# Side-chain substitutions in a minibinder against a coenzyme F420-dependent NADP oxidoreductase

A helix-borne tryptophan, flanked by glutamates and nearby loops, marks the binding site on this coenzyme F420-dependent NADP oxidoreductase from Sporocytophaga. The binder is a helical protein of 68 residues. All structures and binding effects described here are computed estimates, not measurements.

Target sequence: MKKTIAVIGAGGAMGSALSKSLAASGHHILLMDKDSEKCHKTYDSILAELPNADIEILNCIHEGSWEADVIIPAVSYEVQQEIADYIKDVVTGKIVISLINPMNEDKSKLLTSPLSSAAEELQNYLPYSKVVKAYNTIFPRDFKNISNADCFIAGDDETAVATVASLAKDSGMVPQLSGNLSASRTLEGMMLILIQLCRRNNIPESGYFKIFFPKSG

Starting binder: MLTREDLRDIEAARREAARLFARGGLSPRQRRLIHQALKLVEAFRRGEFPAEVYKKNLALFEEFYLKA

The predicted pose of the binder on its target:
């Protein structure tokens, strides 16, 4: 089902990669970034590969967020609350995808309480939205070569979770329903471990999870 | 809590949105804005949000639709 998707931070690595992937599936993408040059770069990059993509640049986050079915704040953890406060009145009843990992600068630890998560904090900032954790274990560079990577999805609203699972499948991933939003605590920690595994194996930030379930018996 | 006046306002908003949709000649953006307004009205009918949240969102719809 075609969705209107507002990507805040569309000029960044994750925002641009996700925007292109969702545009390739025929979704209507509203590209938004404070940095107009980066936002236009994303726009041009998508059209160069997908000339018929249904994409548009918007300068006003309020208008774009209100128009959208799904809002994706592809921003750093440090500005999450600022962005949430800015959009809270225009995202009532809407799906907001949390892809943020709350890591310190050298990515050695999570900044959140062990009894919370960046996704749960986002839900607290946006009490009338349906926050769904997704994409947080996917590196931007891997979108081009995604090979049925697991995309872990957690949220408290079943319909919102199903919608986001469909988006992940459209991007060539395998959606893995991981429970309610509090599962984000574990999912954010999984990305920390993935980064540490990259370092132990001398791999620049690339790699993803693929769960193997053996045959019963 | 929903007042009797709130319920009449919701039904009036649903009727106006349906009327605009049926006229045709809408831009893609106008269609998307009406779609969002209809989703909000249905959520409010289900009691999902306080009345002040709904009223604020209808004001936002009016503002954005007039610009479109």
């Amino acid at each position: 089902m075609k969705k209107t998707i507002a990507v805040i931070g569309a000029g960044g690595a994750m925002g641009s990669a996700l925007s292109k992937s969702l545009a390739a599936s025929g979704h209507h993408i509203l590209l938004m970034d404070k940095d107009s040059e980066k936002c236009h770069k994303t726009y041009d990059s998508i059209l160069a590969e997908l000339p018929n993509a249904d994409i548009e640049i918007l300068n006003c986050i309020h208008e774009g967020s209100w128009e959208a079915d799904v809002i994706i704040p592809a921003v750093s953890y440090e500005v999450q609350q600022e962005i949430a406060d800015y959009i809270k009145d225009v995202v009532t009843g809407k799906i907001v995808i949390s892809l943020i990992n709350p890591m310190n600068e050298d990515k050695s630890k999570l900044l959140t309480s062990p009894l919370s998560s960046a996704a749960e904090e986002l839900q607290n900032y946006l009490p009338y939205s349906k926050v769904v954790k997704a994409y947080n274990t996917i590196f931007p560079r891997d979108f081009k070569n995604i090979s049925n990577a697991d995309c872990f999805i957690a949220g408290d609203d079943e319909t919102a979770v199903a919608t986001v699972a469909s988006l992940a499948k459209d991007s060539g991933m395998v959606p893995q329903l991981s429970g309610n939003l509090s599962a984000s605590r574990t999912l954010e920690g999984m990305m920390l471990i993935l980064i540490q595994l990259c370092r132990r194996n001398n791999i620049p930030e690339s790699g993803y999870f693929k769960i193997f379930f053996p045959k019963s018996g | 809590m929903l007042t009797r006046e709130d319920l009449r306002d919701i039904e009036a908003a649903r009727r106006e949105a349906a009327r605009l949709f049926a006229r045709g000649g809408l831009s893609p953006r106008q269609r998307r804005l009406i779609h969002q307004a209809l989703k909000l009205v249905e959520a409010f009918r289900r009691g999902e949000f306080p009345a002040e949240v709904y009223k604020k969102n209808l004001a936002l719809f009016e503002e954005f639709y007039l610009k479109a």

The binder's second helix initially faces target Trp66, Glu67 and Asp69, while its third runs past target Thr92, Asp89 and Trp66. Each candidate makes one substitution in the template, the best design so far, and is compared with it.

## 1. Lys56→Ile

Binder Lys56→Ile is predicted to be deleterious. Lysine lies against target Asp89 and forms a salt bridge with it. Isoleucine keeps the contact but cannot pair with the carboxylate, which probably accounts for the loss.

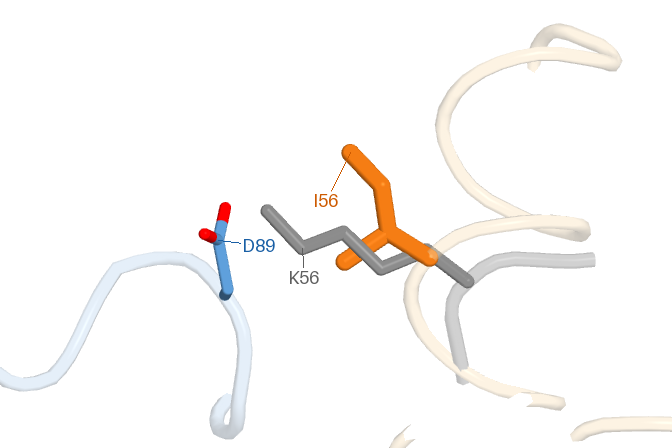
Lys56→Ile beside target Asp89, with the old side chain gray, the new one orange and target residues blue. Dashes in these pictures mark polar contacts in a single prediction; the text goes by what most predictions agree on, which may be fewer bonds.

## 2. Phe49→Lys

Phe49→Lys, in the binder's loop, scores below the template. The ring covers target Thr92, Gly93 and Tyr128, whereas lysine reaches only Tyr128. A flexible, charged chain seems a poor replacement for a broad nonpolar face, despite contacts gained elsewhere.

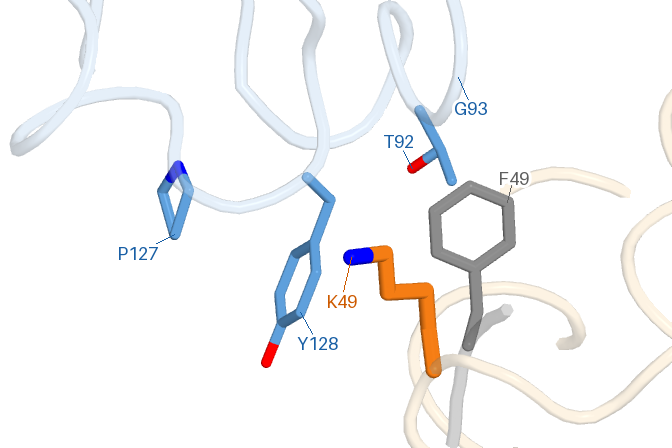
Phe49→Lys with target Thr92, Gly93, Pro127 and Tyr128.

## 3. Val53→Thr

Val53→Thr, in the binder's third helix, is predicted to be beneficial and enters the template. Threonine retains valine's contact with target Thr92 but gives up Tyr128. Binder Glu48 gains a salt bridge to target Lys130, although binder Arg46 also approaches that positive charge. The benefit may come from this local rearrangement, since the new hydroxyl makes no evident bond to the target.

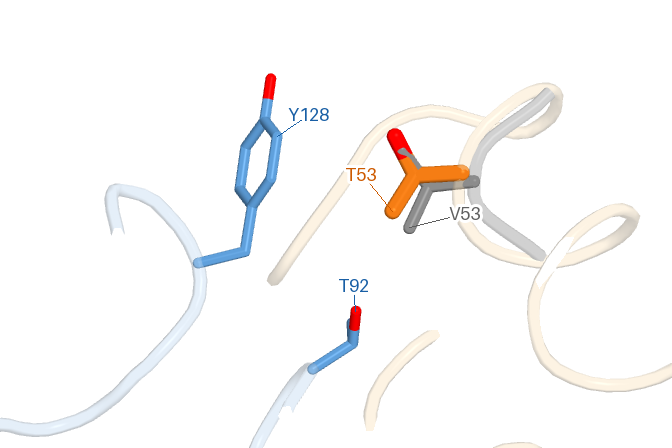
Val53→Thr with target Thr92 and Tyr128.

## 4. Ala37→Leu

Ala37→Leu, in the binder's second helix, scores above the template and is carried forward alongside Thr53. Both side chains only graze target Trp66, and binder Leu40 eases away from target Thr92. These contacts do not explain the improvement.

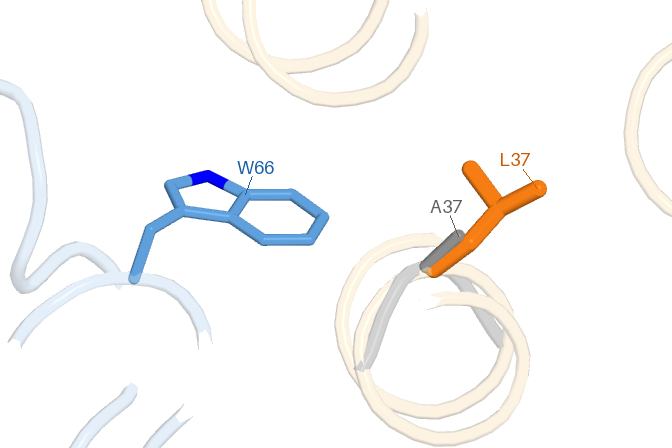
Ala37→Leu near target Trp66.

## 5. Phe64→Val

The predicted effect of Phe64→Val, in the binder's third helix, is deleterious. Phenylalanine spans target His62, Glu63 and Trp66, while valine touches only Glu63. The short side chain presumably leaves the aromatic patch uncovered.

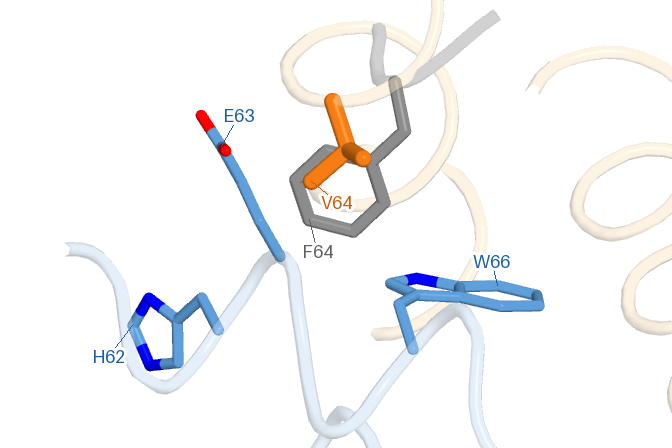
Phe64→Val with target His62, Glu63 and Trp66.

## 6. Asn57→Asp

Asn57→Asp, in the binder's third helix, scores far below the template. Asparagine hydrogen-bonds to target Trp66 and Thr92. Aspartate keeps only the Trp66 bond, and the salt bridge from binder Glu48 to target Lys130 disappears. Replacing the amide removes a hydrogen-bond donor and puts negative charge near target Asp89, both plausible costs.

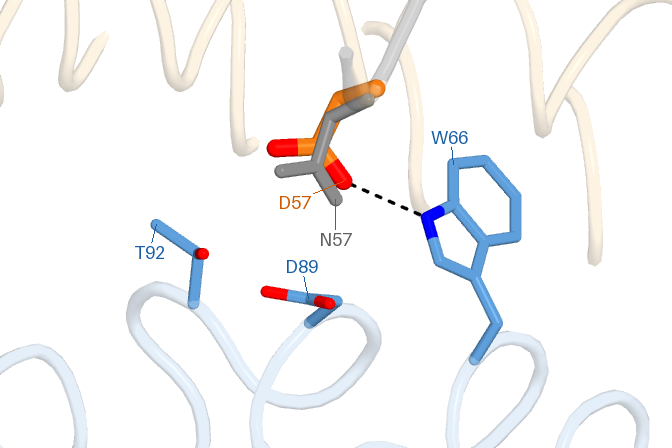
Asn57→Asp with target Trp66, Asp89 and Thr92.

## 7. Asn57→Gln

Binder Asn57→Gln is predicted to be neutral, so the template keeps asparagine. Glutamine preserves the hydrogen bonds to target Trp66 and Thr92 and adds one to the Asp89 backbone. The position apparently tolerates extra length when the neutral amide remains.

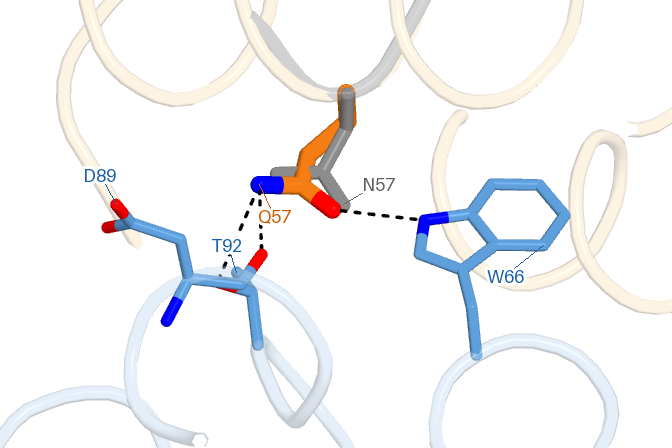
Asn57→Gln with target Trp66, Asp89 and Thr92.

## 8. Phe64→Met

With Phe64→Met, the binder scores below the template. Methionine reaches target Glu63 and Trp66 but, like valine, misses His62. A long hydrophobic chain thus seems insufficient where a flat ring can cover the whole patch.

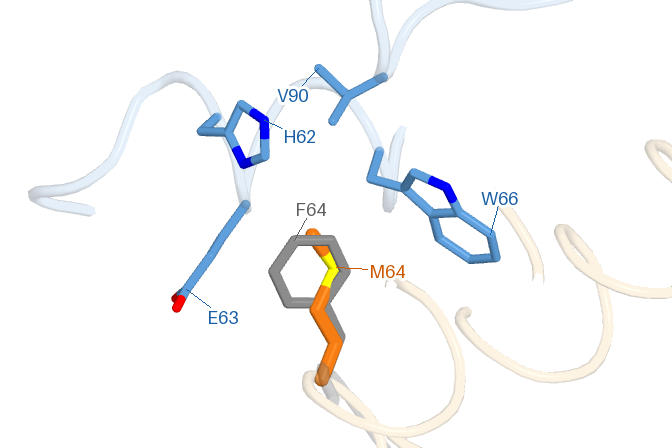
Phe64→Met with target His62, Glu63, Trp66 and Val90.

## 9. Leu33→Ile

Leu33→Ile, in the binder's second helix, is predicted to be deleterious. Leucine rests against target Trp66 and Glu67, and isoleucine against Trp66 alone. Because the two are isomers, shape is the likely cause: branching nearer the backbone changes the side chain's reach and also suits helices less well.

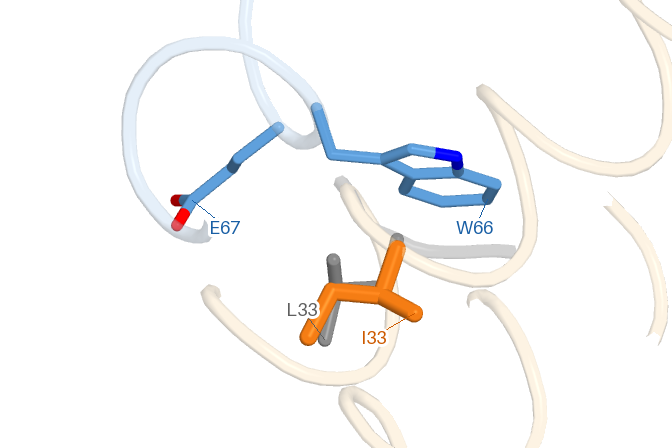
Leu33→Ile with target Trp66 and Glu67.

## 10. Leu40→Phe

The candidate with Leu40→Phe, in the binder's second helix, scores below the template. The ring turns a marginal contact with target Thr92 into a full one, but binder Asn57 loses its hydrogen bond to that threonine. The added bulk may disturb a more useful polar interaction.

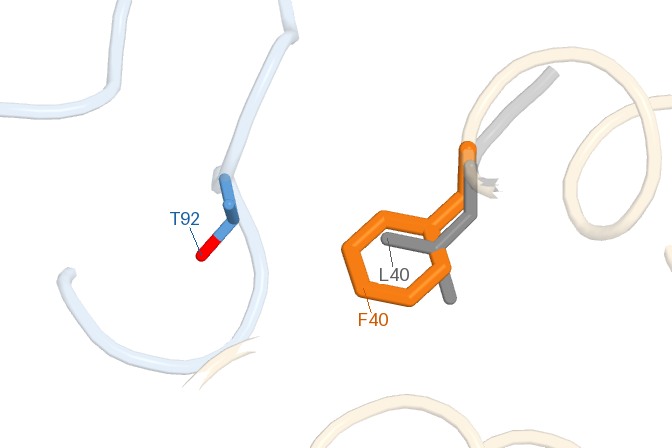
Leu40→Phe beside target Thr92.

## 11. Arg32→Tyr

For Arg32→Tyr, in the binder's second helix, the prediction is deleterious. Arginine touches target Thr4, hydrogen-bonds to His28 and forms salt bridges with Glu56 and Glu67. Tyrosine still lies against His28 and Glu67 but makes none of these polar bonds, suggesting that this acidic region needs charge as well as coverage.

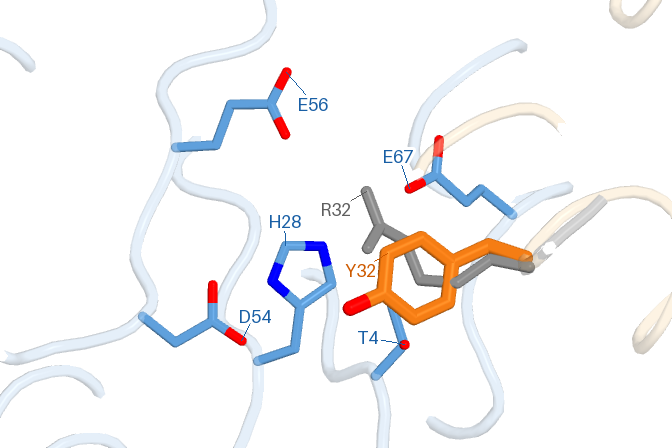
Arg32→Tyr with target Thr4, His28, Glu56 and Glu67.

## 12. Leu37→Tyr

Binder Leu37→Tyr scores below the template. Tyrosine, like leucine, only brushes target Trp66, so direct contacts offer no explanation. Taken with the alanine comparison, the result shows that size alone does not predict the outcome here.

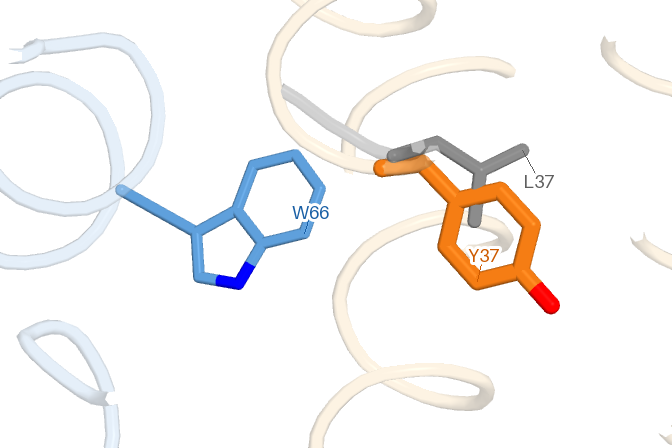
Leu37→Tyr near target Trp66.

## 13. Asn57→Arg

Binder Asn57→Arg is expected to be deleterious. The amide's bonds to target Trp66 and Thr92 give way to bonds involving backbone atoms, and arginine extends over Trp66, Val90 and Lys94. Its charge sits close to that of Lys94, and repulsion may outweigh the broader contact.

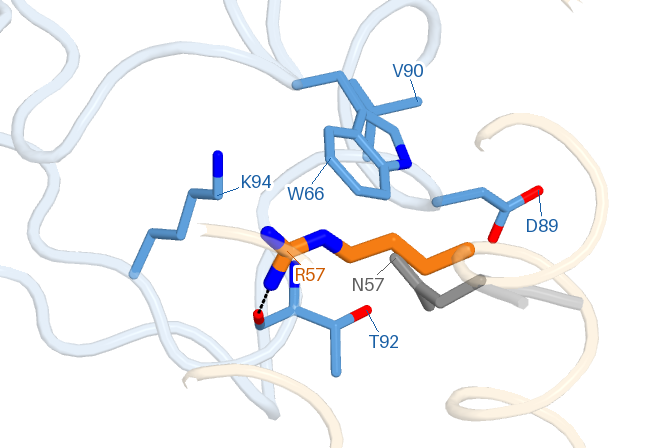
Asn57→Arg with target Trp66, Val90, Thr92 and Lys94.

## 14. Leu60→Gln

Leu60→Gln, in the binder's third helix, scores below the template. Glutamine keeps leucine's contact with target Trp66, reaches Val90 and hydrogen-bonds to His62. However, binder Asn57 loses its bond to Trp66, and the cost of burying a polar group against these nonpolar side chains may go unrepaid.

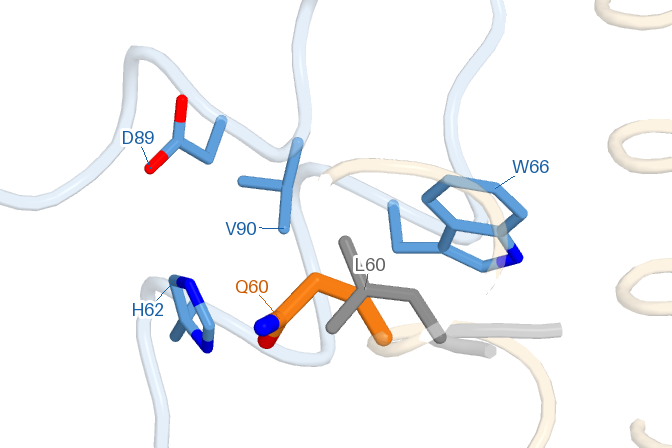
Leu60→Gln with target His62, Trp66 and Val90.

## 15. Leu40→Val

Binder Leu40→Val is predicted to be neutral and is not adopted. A faint contact with target Thr92 is exchanged for an equally faint one with Trp66. This peripheral position seems to accept a smaller side chain more readily than a larger one.

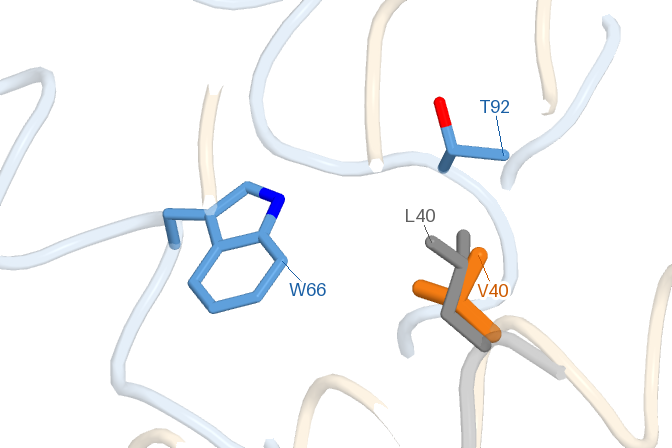
Leu40→Val near target Trp66 and Thr92.

## 16. Asn57→Phe

Binder Asn57→Phe is predicted to be strongly deleterious. The ring contacts target Trp66 but cannot replace the hydrogen bonds to it and Thr92. Binder Gln36 and Glu48 also lose their bonds to target Lys94 and Lys130, respectively, suggesting that the disruption spreads through the interface.

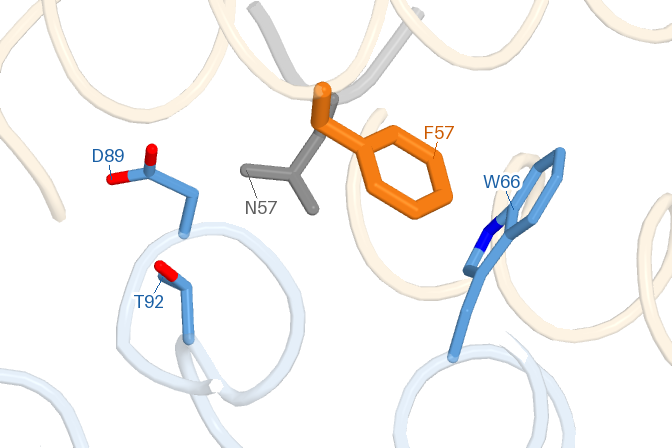
Asn57→Phe with target Trp66, Asp89 and Thr92.

## 17. Gln36→Arg

Gln36→Arg, in the binder's second helix, falls far below the template in score. Glutamine lies along target Trp66 and Glu67 and hydrogen-bonds to both Asp69 and Lys94. Arginine gains a salt bridge with Asp69 but brings positive charge beside Lys94, and binder Asn57 loses its bond to target Thr92. An amide, which both donates and accepts hydrogen bonds, probably suits these oppositely charged neighbors better.

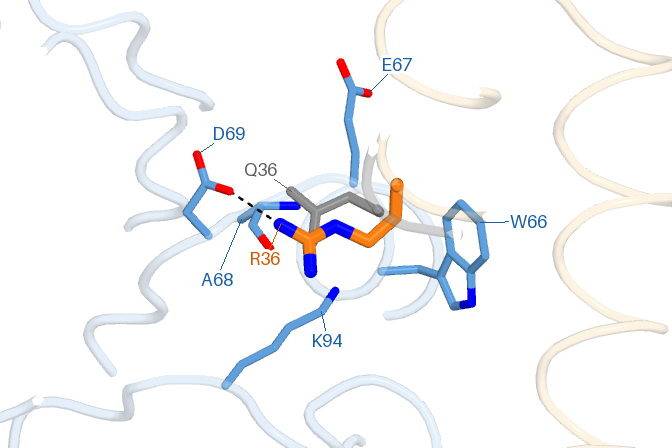
Gln36→Arg with target Trp66, Glu67, Ala68, Asp69 and Lys94.

## 18. Arg29→Asn

Arg29→Asn, in the binder's second helix, has a strongly deleterious predicted effect. Arginine forms salt bridges with target Glu56 and Glu67, whereas asparagine manages only a hydrogen bond to Glu67. It likely lacks both the reach and the charge to engage the acidic pair.

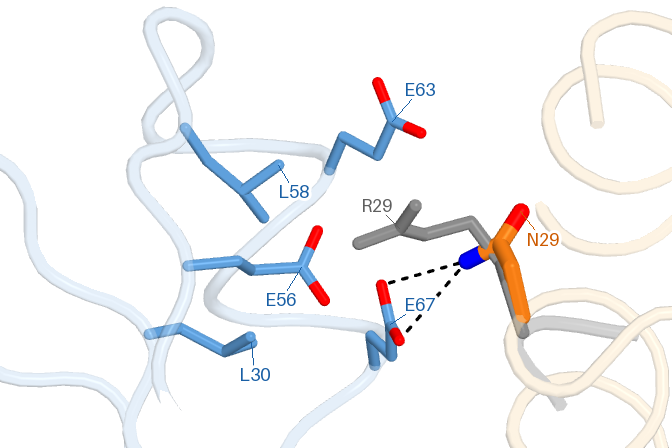
Arg29→Asn with target Glu56, Glu63 and Glu67.

## The resulting design and what the site favors

The best design carries Val53→Thr + Ala37→Leu. It scores far above the starting binder, and its interface is modelled with confidence.

Final binder: MLTREDLRDIEAARREAARLFARGGLSPRQRRLIHQLLKLVEAFRRGEFPAETYKKNLALFEEFYLKA

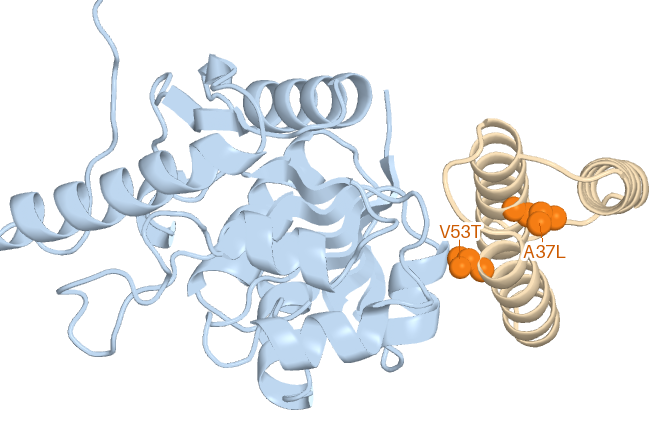
The final complex, with the target pale blue, the binder pale orange and side chains that differ from the start as orange spheres.

The predictions favor a nonpolar cover for target Trp66 and its neighbors, supplied by binder Leu33, Leu60 and Phe64, with another ring, Phe49, over target Thr92 and Tyr128. Smaller, differently branched or polar replacements fare worse where tested. Binder Phe61 also contacts the tryptophan but was not varied.

Acidic parts of the target favor long, positively charged side chains: binder Arg29 and Arg32 for target Glu56 and Glu67, and binder Lys56 for target Asp89. Where the surface is mixed, the predictions favor neutral amides, with binder Gln36 between target Asp69 and Lys94, and Asn or Gln at binder position 57 linking target Trp66 and Thr92.

At the margins, binder Thr53 and Leu37 are preferred for less certain reasons, and Leu or Val serves at position 40. The changes to avoid are removing the arginine and lysine salt bridges tested here, placing arginine beside target Lys94, putting a charge or ring at binder position 57, and introducing the aromatic bulk of Tyr37 or Phe40.